# Refining a helical minibinder against a pectinesterase inhibitor

The starting design was an 81-residue helical minibinder, and its target was a pectinesterase inhibitor from the Malvaceae.

Target sequence: MAIKFYTSFSLVFLAAAGTFLLSGQGAEARIFGNGLCRDSDYPMLCGKILKGAEFFTDPKLATGIYIKALIDETNKAKLRAAAFGQDAKVKACVSRYDDAIDNLLKSLNNLKQNDAGSLMSSLSAVVSSYGSCADEFADAGQRNPFAATTKYNSRMASNCLALASQIKS

Starting binder: MSKYVEEAEELMKRFQRIVREALKNNDSDAADELMKFIEKIVEIIIKAINDGASPEDIRRLFRLLQAFLQLFPYYLDSLSQ

In silico complex, binder last:
Amino acid sequence: MAIKFYTSFSLVFLAAAGTFLLSGQGAEARIFGNGLCRDSDYPMLCGKILKGAEFFTDPKLATGIYIKALIDETNKAKLRAAAFGQDAKVKACVSRYDDAIDNLLKSLNNLKQNDAGSLMSSLSAVVSSYGSCADEFADAGQRNPFAATTKYNSRMASNCLALASQIKS
Amino acid sequence: MSKYVEEAEELMKRFQRIVREALKNNDSDAADELMKFIEKIVEIIIKAINDGASPEDIRRLFRLLQAFLQLFPYYLDSLSQ
């Protein structure tokens, strides 16, 4: 039992280490032409998130993986925003990130239900929520302290819509 | 394309089918069967390396392994909903 467990565990760790080293190569331009990330607005970011799934899975599974990654990134963005304090615009952005998370959770359910219309609608609401956070600071004539985070999340959400649009029936 | 890549791609097709069916049925008992696929792809990669498979085939095999390692957590997380 212990030998069998160690052999199996060692093989998984060795393969994971190898995939980590090779996944840094996933940004190569030659990959853009034959995967689910091909028609996304940000193919290199899409491949960085999917880490091989874009080549070997179907659009529904790939979209599910991507939504889960986007939930994680949005939670990180919310925590970063909350650390800035209690300013009204900061609180508004934290609320927009909560709205985005709610719609991402809704989109996972829409995906399970094969409800493409609701899926696209809930994902579009996610994009809107990121935009609303940026607008809070722009309307005040202030620098957006979350600009890089907002840009990253918006690009991820754009890619997620592109993946979801490939789901058939 | 080498026999190793073909075998690994066939494993991925079967793996995806099991994942889709398990998620449809909320079947948490599929985890052991799915883990066996990951073990098989690792064994294929080791054999391919030892047999001197081309760098391109090795890269494709590692990309396949990454896809397995993305789908398995996705399956587990989707059941907890």

All structures and binding effects described here were predicted, not measured.

The binder sat mainly on its first and third helices. Helix 1 faced the target loop containing Phe56, Thr57 and Asp58, while helix 3 ran past Phe56 onto the target helix bearing Leu61, Ile65 and Lys68. Each mutant was built from the baseline, the best design up to that point, and compared with it.

## Around the target's Phe56 loop

Arg60→Leu with Leu65→Ile, both in helix 3, was predicted to weaken binding. Arg60 had rested against the target's Phe56, while Leu65 only grazed its Ala15. The mutant could not be placed reliably, so its contacts offered no explanation.

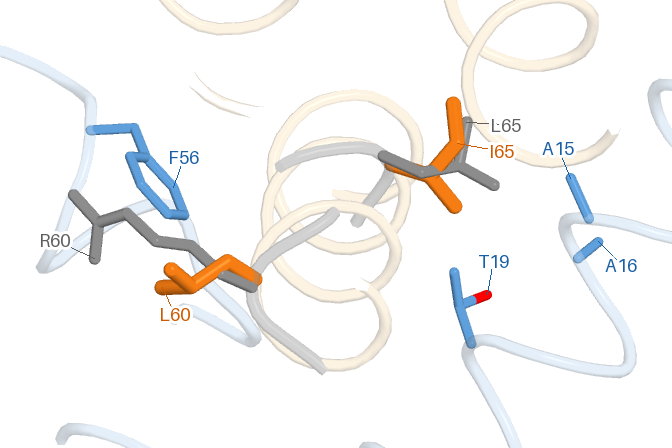
Arg60→Leu and Leu65→Ile laid onto the baseline pose near target Ala15, Thr19 and Phe56, with old side chains gray, new ones orange and target residues blue. The close-ups each come from a single predicted structure, whose polar contacts are dashed; the discussion ignores those that don't recur across predictions.

Met12→Leu with Gln16→Lys, in helix 1, scored below the baseline. Met12 had touched the target's Phe56, and Gln16 had hydrogen-bonded to the backbone of Phe56 and Asp58. Lysine cannot accept hydrogen bonds as glutamine can, which may have mattered, although the mutant's position was uncertain.

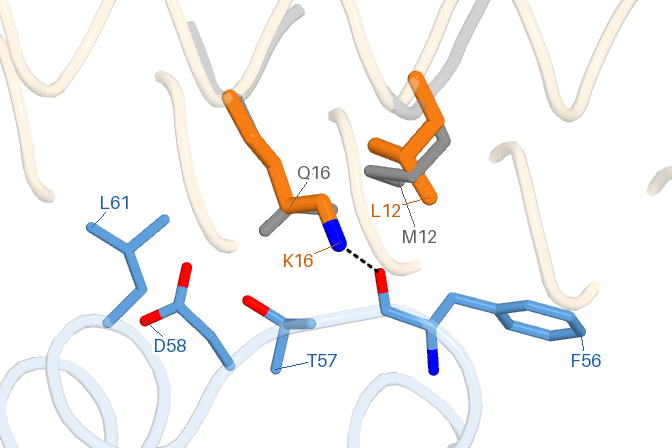
Met12→Leu and Gln16→Lys beside target Phe56, Thr57, Asp58 and Leu61.

Arg60→Tyr alone also weakened predicted binding. No dependable pose emerged, but an aromatic ring seemed a poor substitute for the flexible, charged arginine beside the target's Phe56.

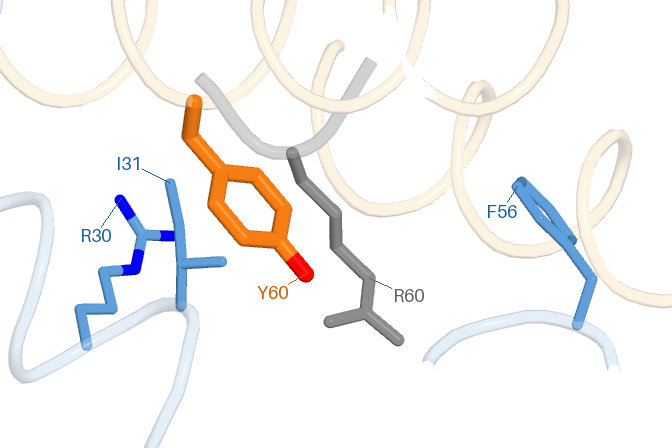
Arg60→Tyr near target Arg30, Ile31 and Phe56.

Gln16→Glu with Gln70→Leu scored far above the starting design and became the baseline. Glu16 hydrogen-bonded to the target's Thr57 side chain and to the backbone of Thr57 and Asp58, a role that suits a carboxylate's acceptor oxygens. In helix 3, Leu70 gave up glutamine's hydrogen bond to the target's Ile49 backbone but put a nonpolar side chain against Leu50, Lys51 and Ile65. The binder's Arg63 also gained a salt bridge to target Glu54. Either replacement, or both, could have driven the gain.

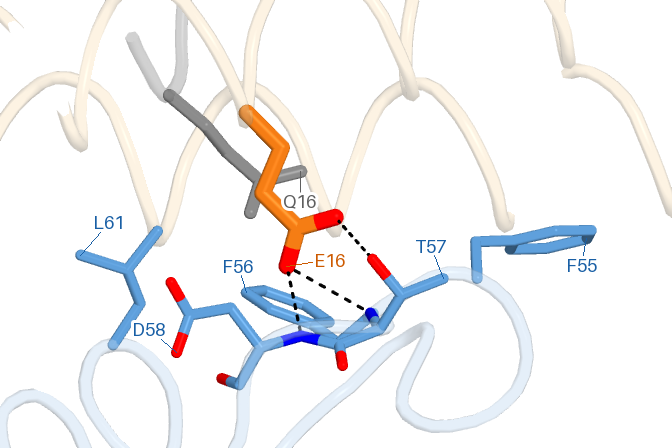
Gln16→Glu beside the target loop from Phe55 to Asp58, and Leu61.

## Helix 3 and the edges of the interface

Asp32→Tyr with Leu70→Tyr was predicted to weaken binding greatly. Tyr32, in helix 2, reached the target's Lys4, where aspartate had made no lasting contact. Tyr70 still met target Lys51 and Ile65 but lost Leu50, suggesting that the larger ring fitted this patch less well.

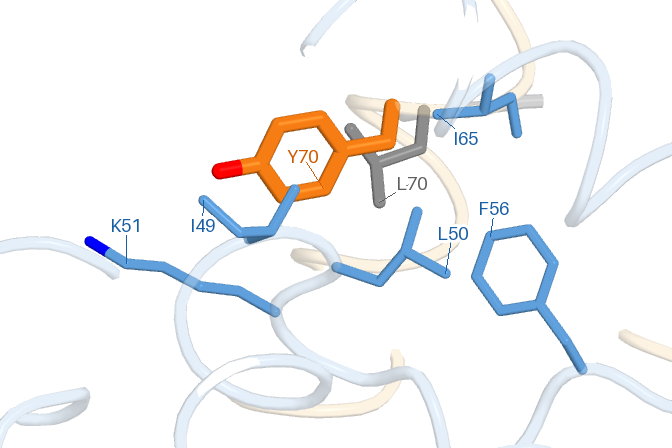
Leu70→Tyr among target Leu50, Lys51, Phe56 and Ile65.

Tyr74→Thr fell far below the baseline. The tyrosine had lain across the target's Leu61, Gly64, Ile65 and Lys68. Glycine leaves a flat spot on a helix that a ring can cover, and threonine was probably too short to do so. The mutant had no well-defined placement.

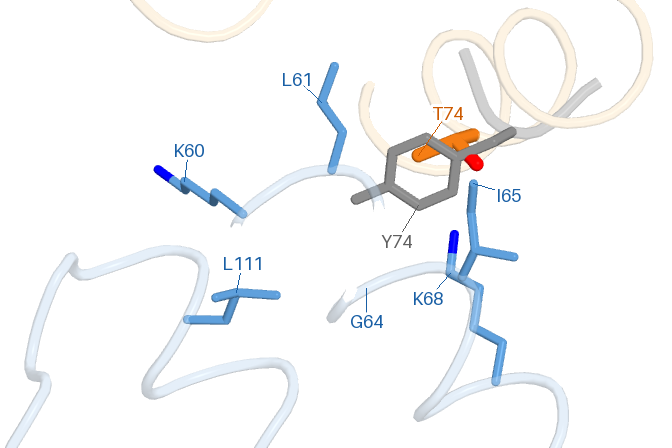
Tyr74→Thr facing target Leu61, Gly64, Ile65 and Lys68.

Predicted binding also dropped sharply for Glu16→Leu with Gln81→Leu. Leu16 retained contact only with the target's Thr57 and could make none of glutamate's hydrogen bonds, the likelier cause of the loss. At the binder's tail, position 81 merely brushed the target either way.

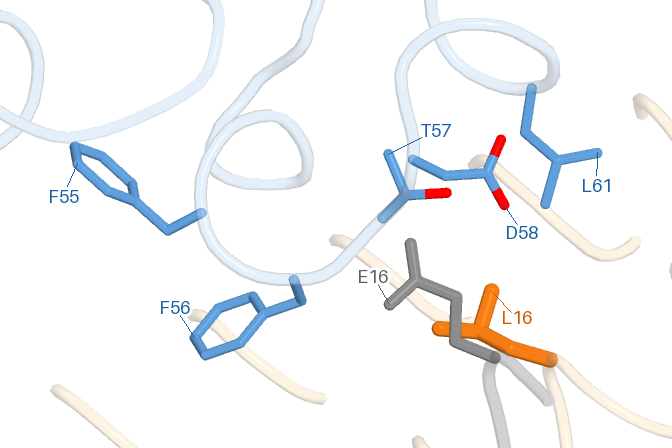
Glu16→Leu beside target Phe56, Thr57, Asp58 and Leu61.

Glu9→Lys with Phe62→Gly was predicted to strengthen binding, and both were carried forward. In helix 1, Lys9 touched the target's Phe55 as glutamate had, while Gly62 in helix 3 gave up contacts with target Gly18 and Leu21. A positive charge may have suited the vicinity of the target's Glu54, but the contacts did not explain the gain.

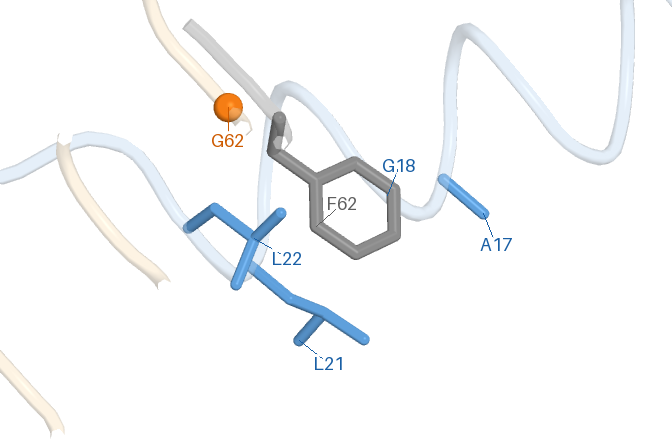
Phe62→Gly near target Ala17, Gly18, Leu21 and Leu22.

Arg20→Ser with Asn25→Asp, both in helix 1, scored below this new baseline. Serine was too short and uncharged to keep Arg20's salt bridge with the target's Asp58, and the binder shifted. Position 25 made no steady contact in either form, so the lost charge pair was the more plausible cause.

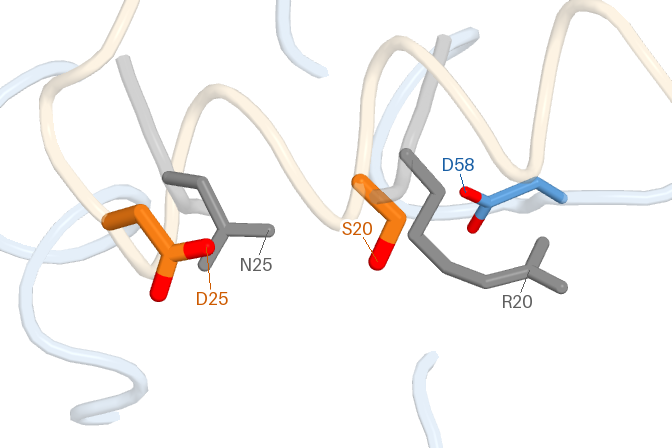
Arg20→Ser and Asn25→Asp, shown with target Asp58.

## The surface around the target's Leu61 and Ile65

Gly62→Leu with Leu71→Asn was predicted to bind much more weakly. Gly62 had stood clear of the target, whereas Leu71, in helix 3, had nestled among its Phe56, Leu61 and Ile65. An amide there would probably lack hydrogen-bond partners, though no trustworthy pose was available to confirm this.

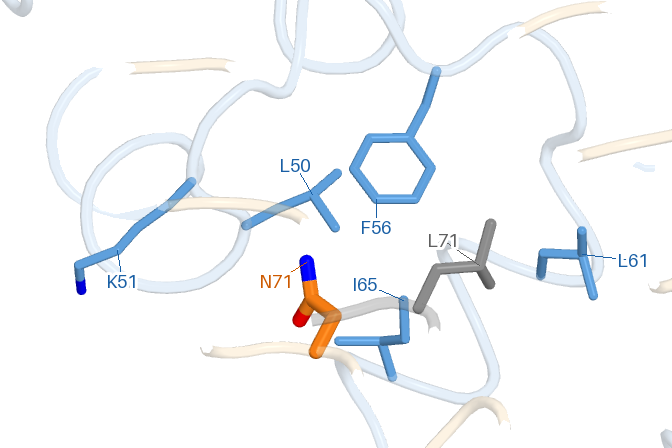
Leu71→Asn laid onto the baseline pose among target Phe56, Leu61 and Ile65.

Leu71→Arg with Tyr74→Phe likewise scored far lower, and its placement was unresolved. Arginine brought a charge to the same nonpolar patch, while phenylalanine kept the ring that had covered the target's Gly64 and removed only the hydroxyl. Arginine was the stronger suspect, but the pairing left phenylalanine's own effect unknown.

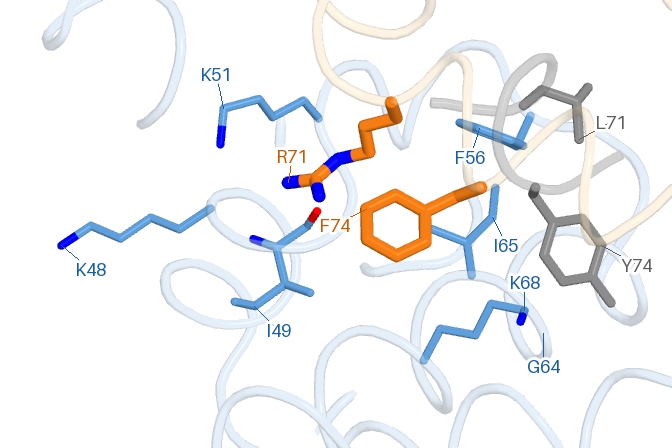
Leu71→Arg and Tyr74→Phe laid onto the baseline pose near target Phe56, Gly64, Ile65 and Lys68.

## Charged positions and the target's Phe55 loop

Glu16→Lys with Arg59→Ile caused a large fall in predicted binding, with no settled pose. Arg59, in helix 3, had touched the target's Leu22. Lysine at 16 put a hydrogen-bond donor where the loop at Thr57 and Asp58 appeared to need an acceptor.

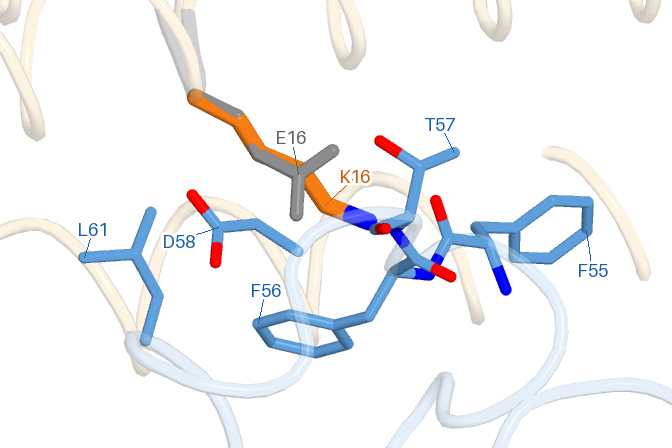
Glu16→Lys laid onto the baseline pose beside target Phe56, Thr57 and Asp58.

Asp32→Leu with Arg59→Lys came out far below the baseline and could not be positioned with confidence. Asp32 had no regular target partner, and lysine preserved the charge of Arg59 near target Leu22, so the known contacts did not account for so large a loss.

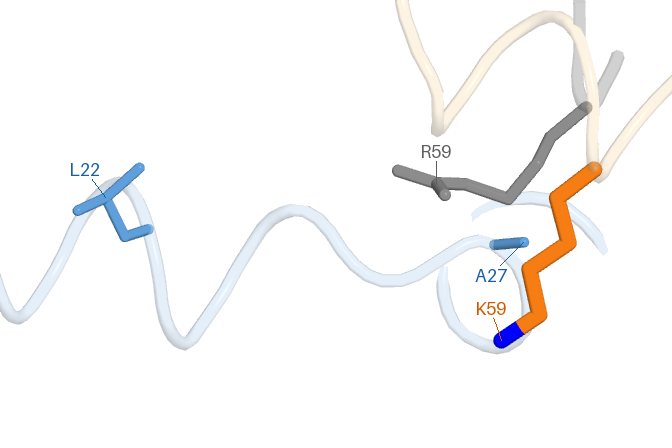
Arg59→Lys near target Leu22 and Ala27.

Lys9→Gln with Arg20→Ile was predicted to weaken binding. Gln9 kept the contact with the target's Phe55, and Ile20 touched Asp58 and Leu61 but formed no salt bridge. As with serine, losing Arg20's charge was a plausible cause, although Lys9's charge went too.

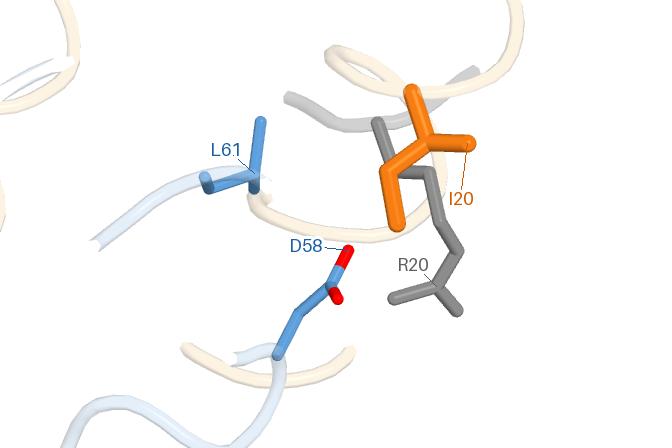
Arg20→Ile beside target Asp58 and Leu61.

Lys13→Ala, in helix 1, left predicted binding essentially unchanged and was not kept. The lysine had only skimmed the target's Thr57, so it probably contributed little.

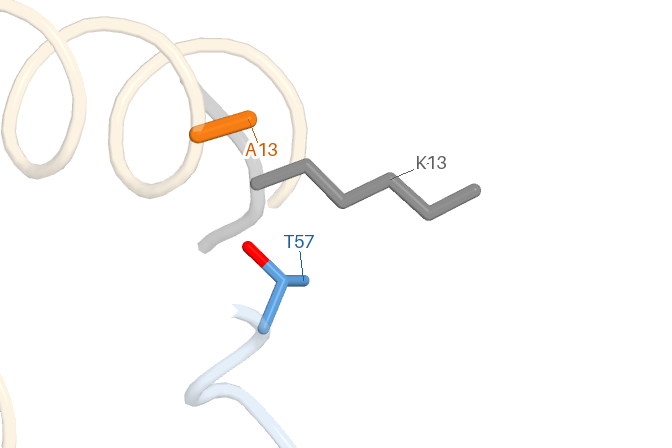
Lys13→Ala near target Thr57.

Leu64→Ala, in helix 3, scored above the baseline and was kept. Alanine still touched the target's Phe55, which now also met the binder's Val5. The binder's Lys9 took over the salt bridge to target Glu54 from Arg63, and its Arg20 gained contact with Leu61. The smaller side chain may have let the loop settle more snugly between the helices.

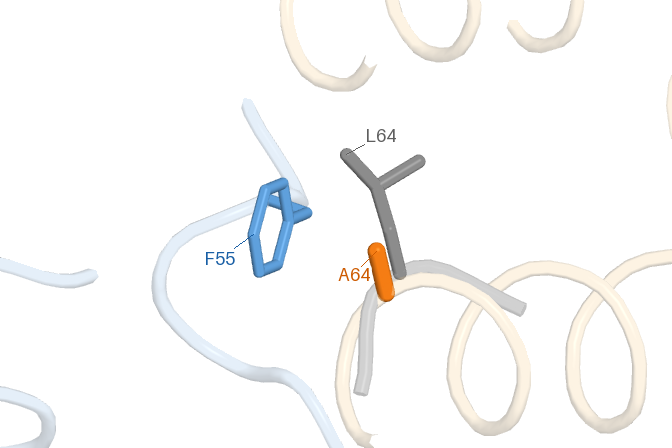
Leu64→Ala beside target Phe55.

## The resulting complex

The best design carried Glu9→Lys, Gln16→Glu, Phe62→Gly, Leu64→Ala and Gln70→Leu. It was predicted to bind far more strongly than the starting design, with a confidently modelled interface.

Final binder: MSKYVEEAKELMKRFERIVREALKNNDSDAADELMKFIEKIVEIIIKAINDGASPEDIRRLGRALQAFLLLFPYYLDSLSQ

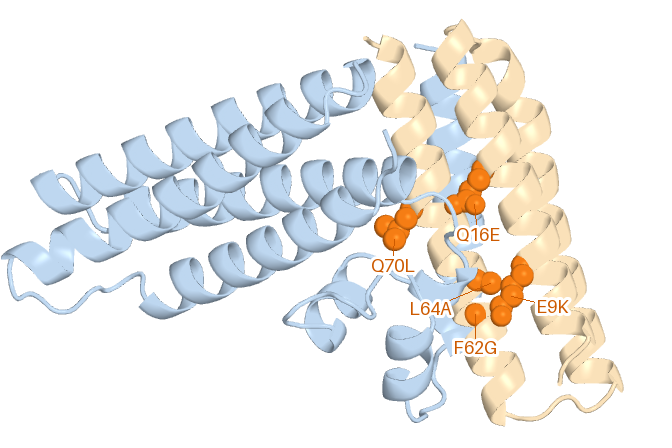
The final complex, with the target pale blue, the binder pale orange and side chains that differ from the start as orange spheres.

## What this target wants from a binder

The predictions favored a polar grip on the target's Thr57–Asp58 loop: a hydrogen-bond acceptor, preferably glutamate, at binder position 16, and arginine at 20 to pair with Asp58. Beside it, they favored nonpolar cover for target Leu50, Phe56, Leu61 and Ile65, supplied by the binder's Leu70 and Leu71, with the ring of Tyr74 over target Gly64.

The target's Phe55 suited a small alanine at binder position 64, with Val5, Ala8 and Met12 nearby. In the final model, the binder's Lys9 and Arg60 paired with target Glu54, and its Arg63 with Glu28. Bulk at binder position 62 appeared dispensable.

The predictions argued against threonine at 74 and tyrosine at 60. With less certainty, because these came in pairs of replacements, they also disfavored lysine or leucine at 16, neutral residues at 20, tyrosine at 70, polar or charged side chains at 71, and replacing Arg59 or Asp32.